Interviewer: A tyrosine on one of the target's strands meets both a phenylalanine and a valine from the antibody. These are the starting sequences.

Target, a bacterial histidine triad nucleotide-binding protein: MNDSLFTKIRKGEIPGNIVYQDELCFAIEDIAPQAPIHILIIPIKEIEKVSDTSEEDINLLGHLLHVSKKIAQDHNLDNSYRLIINNGAKAGQTVFHIHVHLLGGKSLEWHPA

Antibody Fv: VH: DVQLQESGPSLVKPSQTLSLTCSVTGDSFRVSVLSWIRKFPGNRLEYMGYVLADGNAYYNPSLKSRISITRDTSKNQYYLDLNSVTTEDTATYYCANNNLNYWGQGTLVTVSA VL: DIVLTQSPATLSVTPGNSVSLSCRASQSIGNRLHWYQQKSHESPRLLIKYASFLMSGIPSRFSGSGSGTDFTLSINSVETEDFGMYFCQQSINSLYTFGGGTKLEIK

In silico complex, binder last:
Amino acid sequence: MNDSLFTKIRKGEIPGNIVYQDELCFAIEDIAPQAPIHILIIPIKEIEKVSDTSEEDINLLGHLLHVSKKIAQDHNLDNSYRLIINNGAKAGQTVFHIHVHLLGGKSLEWHPA
Amino acid sequence: DVQLQESGPSLVKPSQTLSLTCSVTGDSFRVSVLSWIRKFPGNRLEYMGYVLADGNAYYNPSLKSRISITRDTSKNQYYLDLNSVTTEDTATYYCANNNLNYWGQGTLVTVSA
Amino acid sequence: DIVLTQSPATLSVTPGNSVSLSCRASQSIGNRLHWYQQKSHESPRLLIKYASFLMSGIPSRFSGSGSGTDFTLSINSVETEDFGMYFCQQSINSLYTFGGGTKLEIK
């Protein structure tokens, strides 16, 4: 049983900058930021993809968005940020542990695909 | 809005344990990860470590054998213990959130016989 | 440890003039460089996060630039309240380190 990359960062087994943690999730800085502020919000529960969640996970998913809002507020993003969740390798997911990308700190062009 | 305040003794004798408390009031969401930093005479800042919401801590390797950072979630208090102090531990000690955007006022601790 | 070297150690300036403060990292830290101001008898105050993002409540005369290893804090038209110590700090990993500081003083 191997912990995900994100779980290893949370446990301190590999380097990462943890900027938030509660009983359900934690947040880290992305190592290759795509905006001045690029933070990943990650459930402690290891679920590979959003498509793998069940009704039991509805409150967890809502919590991730709520924490994303609070982190954005803490970084003075003034309600101007983008949240991205990639589901599956063809949609750009490279770590199979659910994570929300929070991007902000600049104007973000509309490019849905 | 969050406020952090350090408290504890201002004078500690060599070989004793330096023990400080950080009290957090206001929006504690912003202090889910609590850090300790010290500033030596001569303006050198040293990051000491942090504690996560689940009680796990990271310590600066130079201090790892002597340091403990803990928390009491029911009191919104965080603790720094530094064992076996010497005069080289004389510094102003700060608590801050892990993003280092909210700092306490700082407390000077002098280690002297 | 990632070493941050700040220069100059002291910068004397007449109010109204502009200045730039340098921070150089011993290895690439991307945009994980942050700037703090510390006045006498105060705790550090975060000015700039992620090299260039100005924090709320910080005057627009402050700006930051750079990436990788070379970073600059600029103060356009220095005011008397700007005098004090300035520190850079990196957060690429859990062992944060700080630069040695630049003292901004009145000329």

Designer: That tyrosine is Y20. Target residues go unprefixed, while H: and L: mark the heavy and light chains, each numbered sequentially. All structures and binding changes here are computed, not measured in a lab. Each candidate is compared with the parent, the best design so far.

Interviewer: Take H:L52H/H:Y102W/L:S56T. H:L52 in CDR-H2 rests on I18 and Q21, H:Y102 grazes D74, and L:S56 touches N76. True or false: these mutations cost binding.

Designer: True, binding is predicted to drop. The histidine hydrogen-bonds to R10's backbone and lies against K11 and G12, the threonine bonds to N76, and the tryptophan finds no steady partner. H:F29 loses Y20 and I71, and H:S32 stops packing on Y20. Those losses may matter, but no single mutation can be blamed.

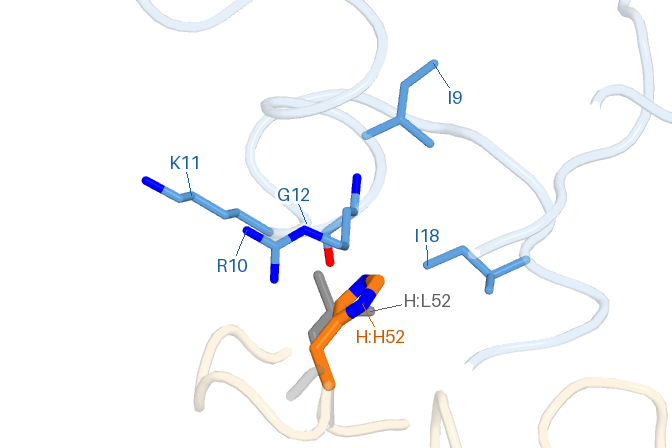
H:L52H near R10, K11 and G12, with the old binder overlaid on the new pose; old side chains are gray, new ones orange and target residues blue. The close-ups each come from a single predicted structure, whose polar contacts are dashed; the text goes by what most predictions agree on, which may be fewer bonds.

Interviewer: What verdict would you give H:L52M, replacing the leucine against I18 and Q21?

Designer: Unfavourable; predicted binding goes down. Methionine touches the same residues, so the contacts don't explain it.

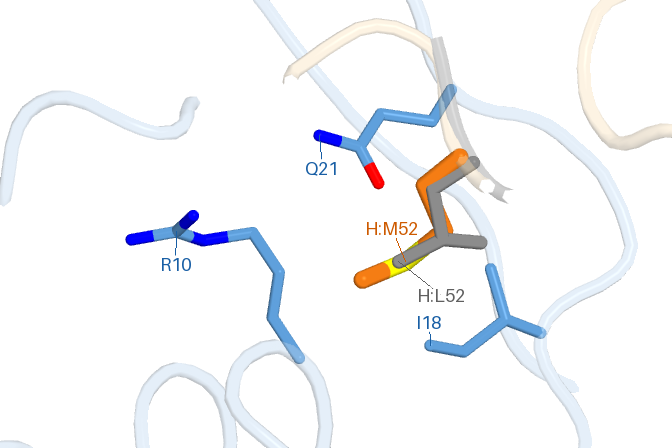
H:L52M with R10, I18 and Q21.

Interviewer: Suppose someone swaps in H:L52E at that spot. An upgrade?

Designer: No, a large predicted downgrade, and the complex can't be placed reliably. A carboxylate beside the nonpolar I18 probably sheds water without enough in return.

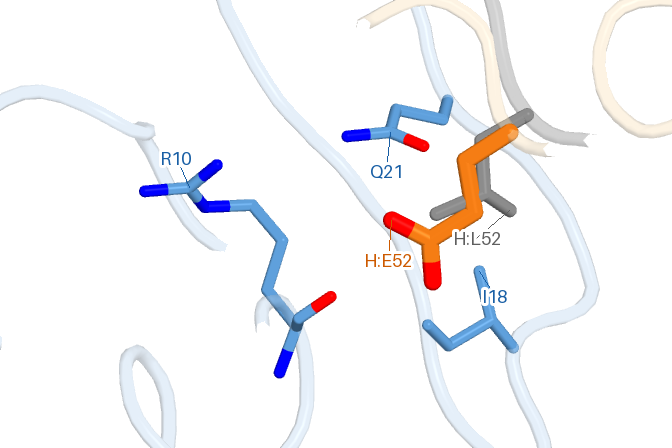
H:L52E with R10, I18 and Q21.

Interviewer: True or false: H:L52F, putting a ring by I18 and Q21, costs binding.

Designer: False; predicted binding is retained. The ring adds Y20, but H:F29 trades Y20 and I71 for Q73, and H:R30's salt bridge moves from D74 to D78. Gains and losses seem to cancel, so the parent stays.

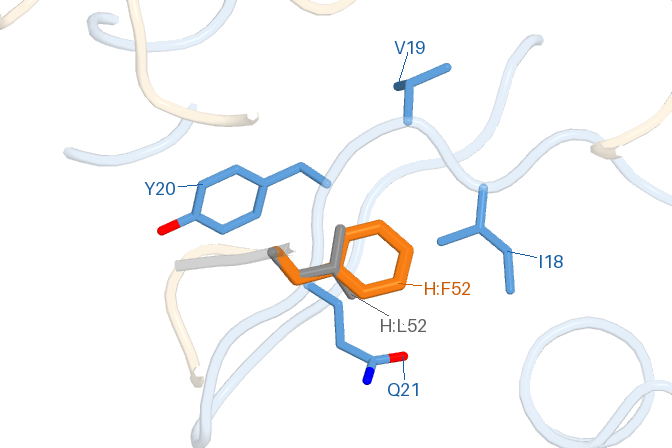
H:L52F with I18, Y20 and Q21, the old binder overlaid on the new pose.

Interviewer: L:F53 in CDR-L2 lies against I37, N76, L77 and G105. Your verdict on L:F53I?

Designer: Neutral; predicted binding is flat. Isoleucine covers P36, I37 and G105, while L:Y50 exchanges P36 for H75. This partly hydrophobic patch apparently doesn't require a ring.

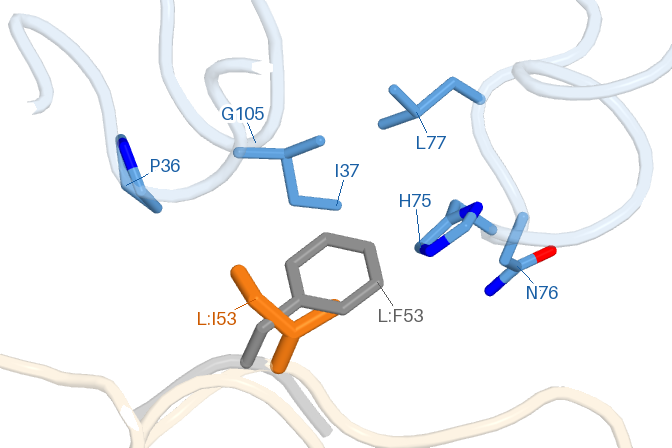
L:F53I with P36, I37, N76, L77 and G105.

Interviewer: H:F29 in CDR-H1 sits against Y20 and the helix residues K70 and I71. Would H:F29L be an upgrade?

Designer: No, the prediction is a large downgrade. Leucine only brushes Y20 and K70. It likely lacks the reach and broad face needed to span strand and helix.

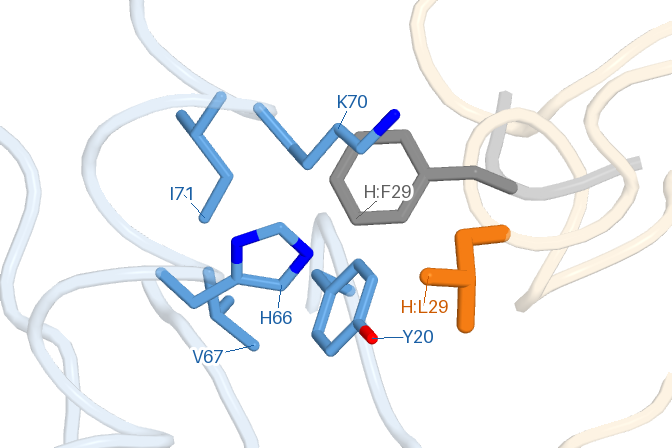
H:F29L with Y20, K70 and I71.

Interviewer: H:D54 in CDR-H2 forms a salt bridge with R10 and a hydrogen bond with Q21. True or false: H:D54E costs binding.

Designer: True, in the prediction. Glutamate keeps both interactions and also leans on Q21, so the contacts give no reason. Ordering a longer side chain might carry a cost.

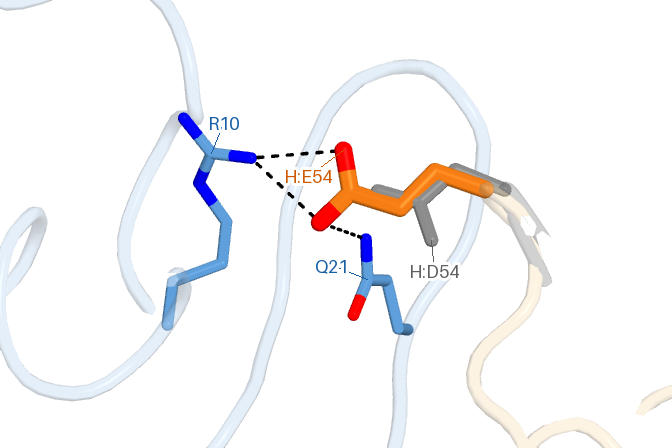
H:D54E with R10 and Q21.

Interviewer: Back to the ring against Y20, K70 and I71. What is your verdict on H:F29I?

Designer: Unfavourable; computed binding falls. Isoleucine makes no lasting contact, although H:N101 gains a bond to D74's backbone and L:Y50 reaches H75. As with leucine, hydrophobicity alone seems insufficient.

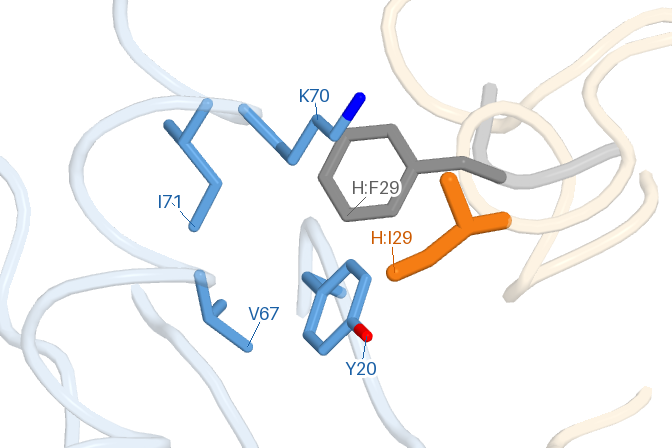
H:F29I with Y20, V67, K70 and I71.

Interviewer: H:V33, also in CDR-H1, presses on Y20. Suppose it becomes H:V33G. An upgrade?

Designer: No, a steep predicted downgrade, with no dependable pose. Removing the side chain probably leaves a gap at Y20 and may loosen the loop.

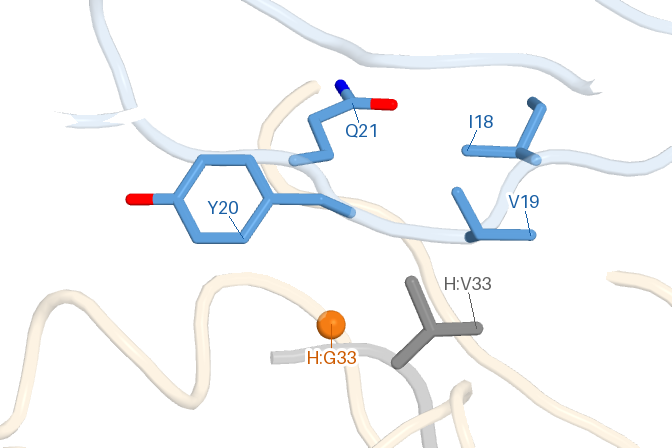
H:V33G with I18, V19, Y20 and Q21.

Interviewer: L:S56 in CDR-L2 touches N76. True or false: L:S56D costs binding.

Designer: False; modelled binding holds about level. The aspartate hydrogen-bonds to N76 through its backbone and side chain, but sits near D78, where repulsion may cancel the benefit. It isn't kept.

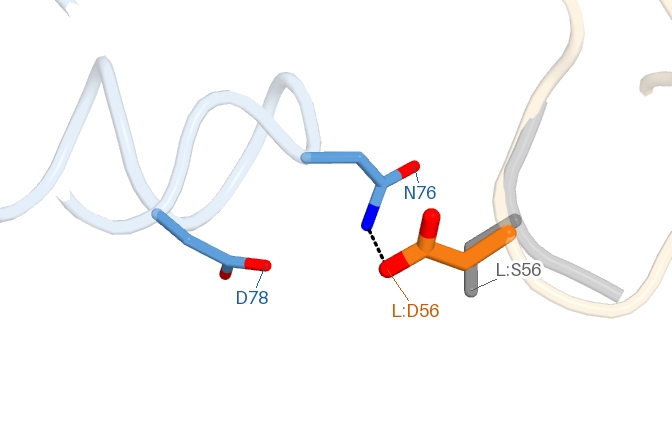
L:S56D with N76 and D78.

Interviewer: Consider H:F29L/L:S94T/L:Y96H. H:F29 spans Y20, K70 and I71. In CDR-L3, L:S94 bonds to G16's backbone, and L:Y96 bonds to and rests on N17. Your verdict?

Designer: Unfavourable; binding is expected to decline. Threonine and histidine preserve the hydrogen bonds, and H:Y102 gains one to D74. However, the packing on N17 goes, and leucine again only skims Y20 and K70. H:F29L is the likely culprit, since it fares even worse alone. The light-chain mutations can't be judged separately.

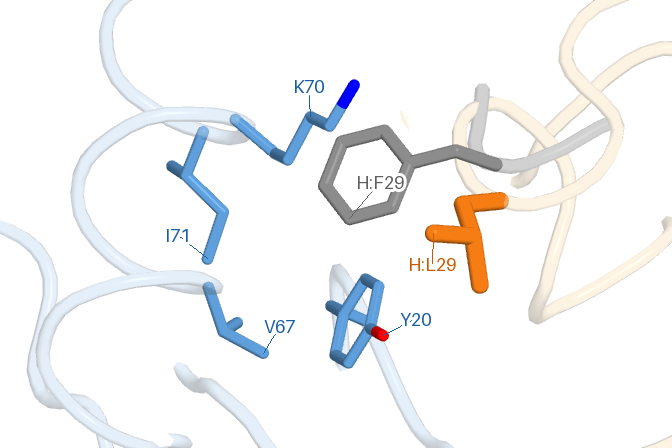
H:F29L with Y20, V67, K70 and I71.

Interviewer: Suppose someone swaps in H:V33I/H:A53F/L:S94N. The old residues meet Y20, Q21 and G16's backbone, respectively. An upgrade?

Designer: Yes, a predicted upgrade, and this candidate becomes the parent. H:I33 covers I18, V19 and Y20. H:F53 lies along Q21, D22 and E23, and its backbone bonds to Q21. H:D54 now bonds to Q21 through its own backbone instead of its side chain, and L:N94 pairs backbone to backbone with G16. Fuller coverage of the strand plausibly helps, though no mutation can be credited individually.

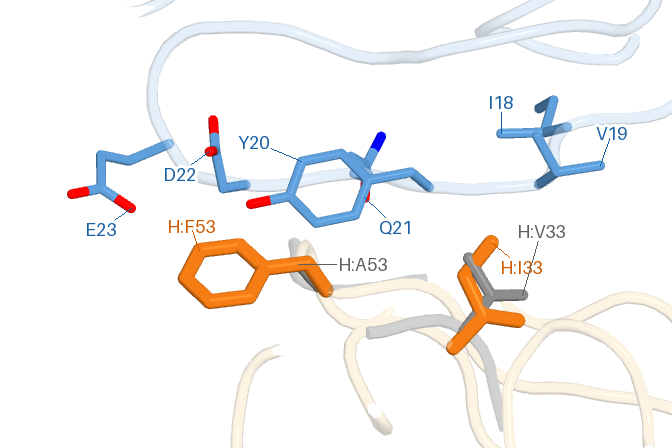
H:V33I and H:A53F with target residues I18 through E23.

Interviewer: In this parent, H:L52 still rests on I18 and Q21. True or false: H:L52G costs binding.

Designer: False; predicted binding is about unchanged. Glycine hardly reaches Q21 and H:D54 loses its backbone bond there, but H:S32 and H:I33 now pack against Q21, perhaps compensating. Leucine stays, though it looks dispensable in this background.

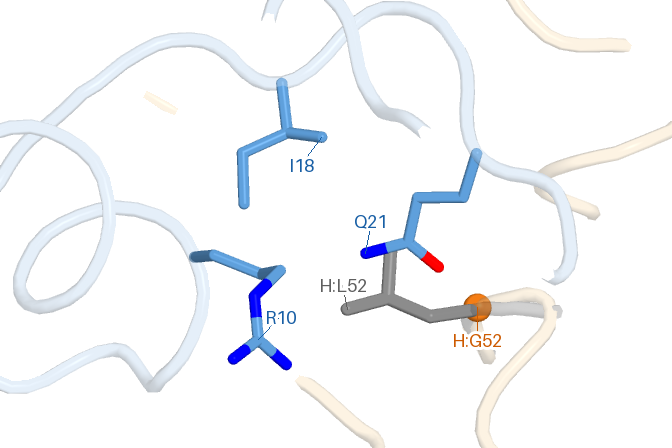
H:L52G with R10, I18 and Q21.

Interviewer: H:N98 in CDR-H3 only grazes V19 and Y20 in the parent. What verdict for H:N98R?

Designer: Favourable; predicted binding rises, and the mutation is carried forward. Arginine hydrogen-bonds to N17 and I18's backbone while lying against V19. Its length and hydrogen-bond donors probably suit this strand edge. Elsewhere, H:Y50 meets I18 and L:S91 bonds to E29.

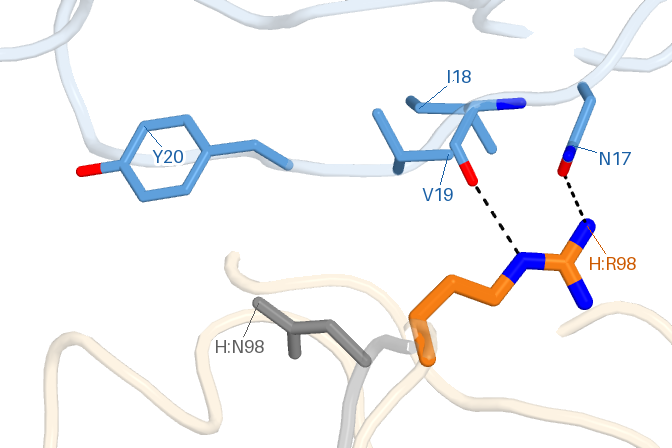
H:N98R with N17, I18, V19 and Y20.

Interviewer: Suppose that CDR-H2 tyrosine against I18 is replaced, giving H:Y50L. An upgrade?

Designer: Yes, a computed upgrade, making this the parent. Leucine has no steady target contact itself, but H:N99 now settles against D74 and hydrogen-bonds to its backbone and to H75. The effect looks indirect: less bulk may let CDR-H3 sit closer to the helix.

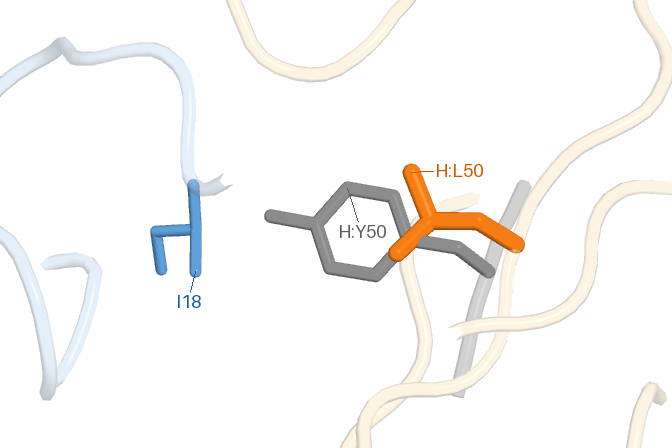
H:Y50L with I18.

Interviewer: Which design comes out best overall?

Designer: The one carrying H:V33I/H:Y50L/H:A53F/H:N98R/L:S94N. It is predicted to bind far better than the start, with a confidently modelled interface.

Its sequence: VH: DVQLQESGPSLVKPSQTLSLTCSVTGDSFRVSILSWIRKFPGNRLEYMGLVLFDGNAYYNPSLKSRISITRDTSKNQYYLDLNSVTTEDTATYYCANRNLNYWGQGTLVTVSA VL: DIVLTQSPATLSVTPGNSVSLSCRASQSIGNRLHWYQQKSHESPRLLIKYASFLMSGIPSRFSGSGSGTDFTLSINSVETEDFGMYFCQQSINNLYTFGGGTKLEIK

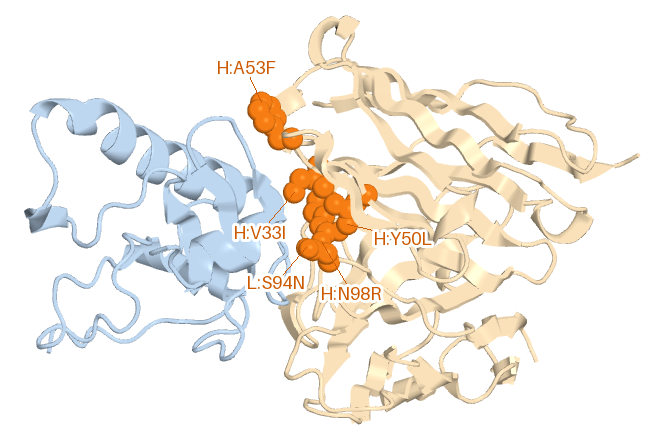
The final complex, with the target pale blue, the binder pale orange and side chains that differ from the start as orange spheres.

Interviewer: So what does this target want from a binder?

Designer: The predictions favour close coverage from N17 to E23, centred on Y20. That means phenylalanine at H:29, a branched hydrophobic residue at H:33 and arginine at H:98 to reach N17 and I18's backbone. Leucine beats tyrosine at H:50 in that setting. H:F53 and L:N94 belong to the best design, though their separate worth is unknown.

Around that centre, H:R30, H:N99 and H:N101 supply polar partners for D74. L:R32 and L:Y50 engage E29, L:Y96 holds N17, and L:53 accepts phenylalanine or isoleucine against I37.

The predictions argue against leucine or isoleucine at H:29, glycine at H:33, glutamate or methionine at H:52, and glutamate at H:54. Extra contacts alone don't guarantee better predicted binding, so check what each mutation does to the rest of the interface.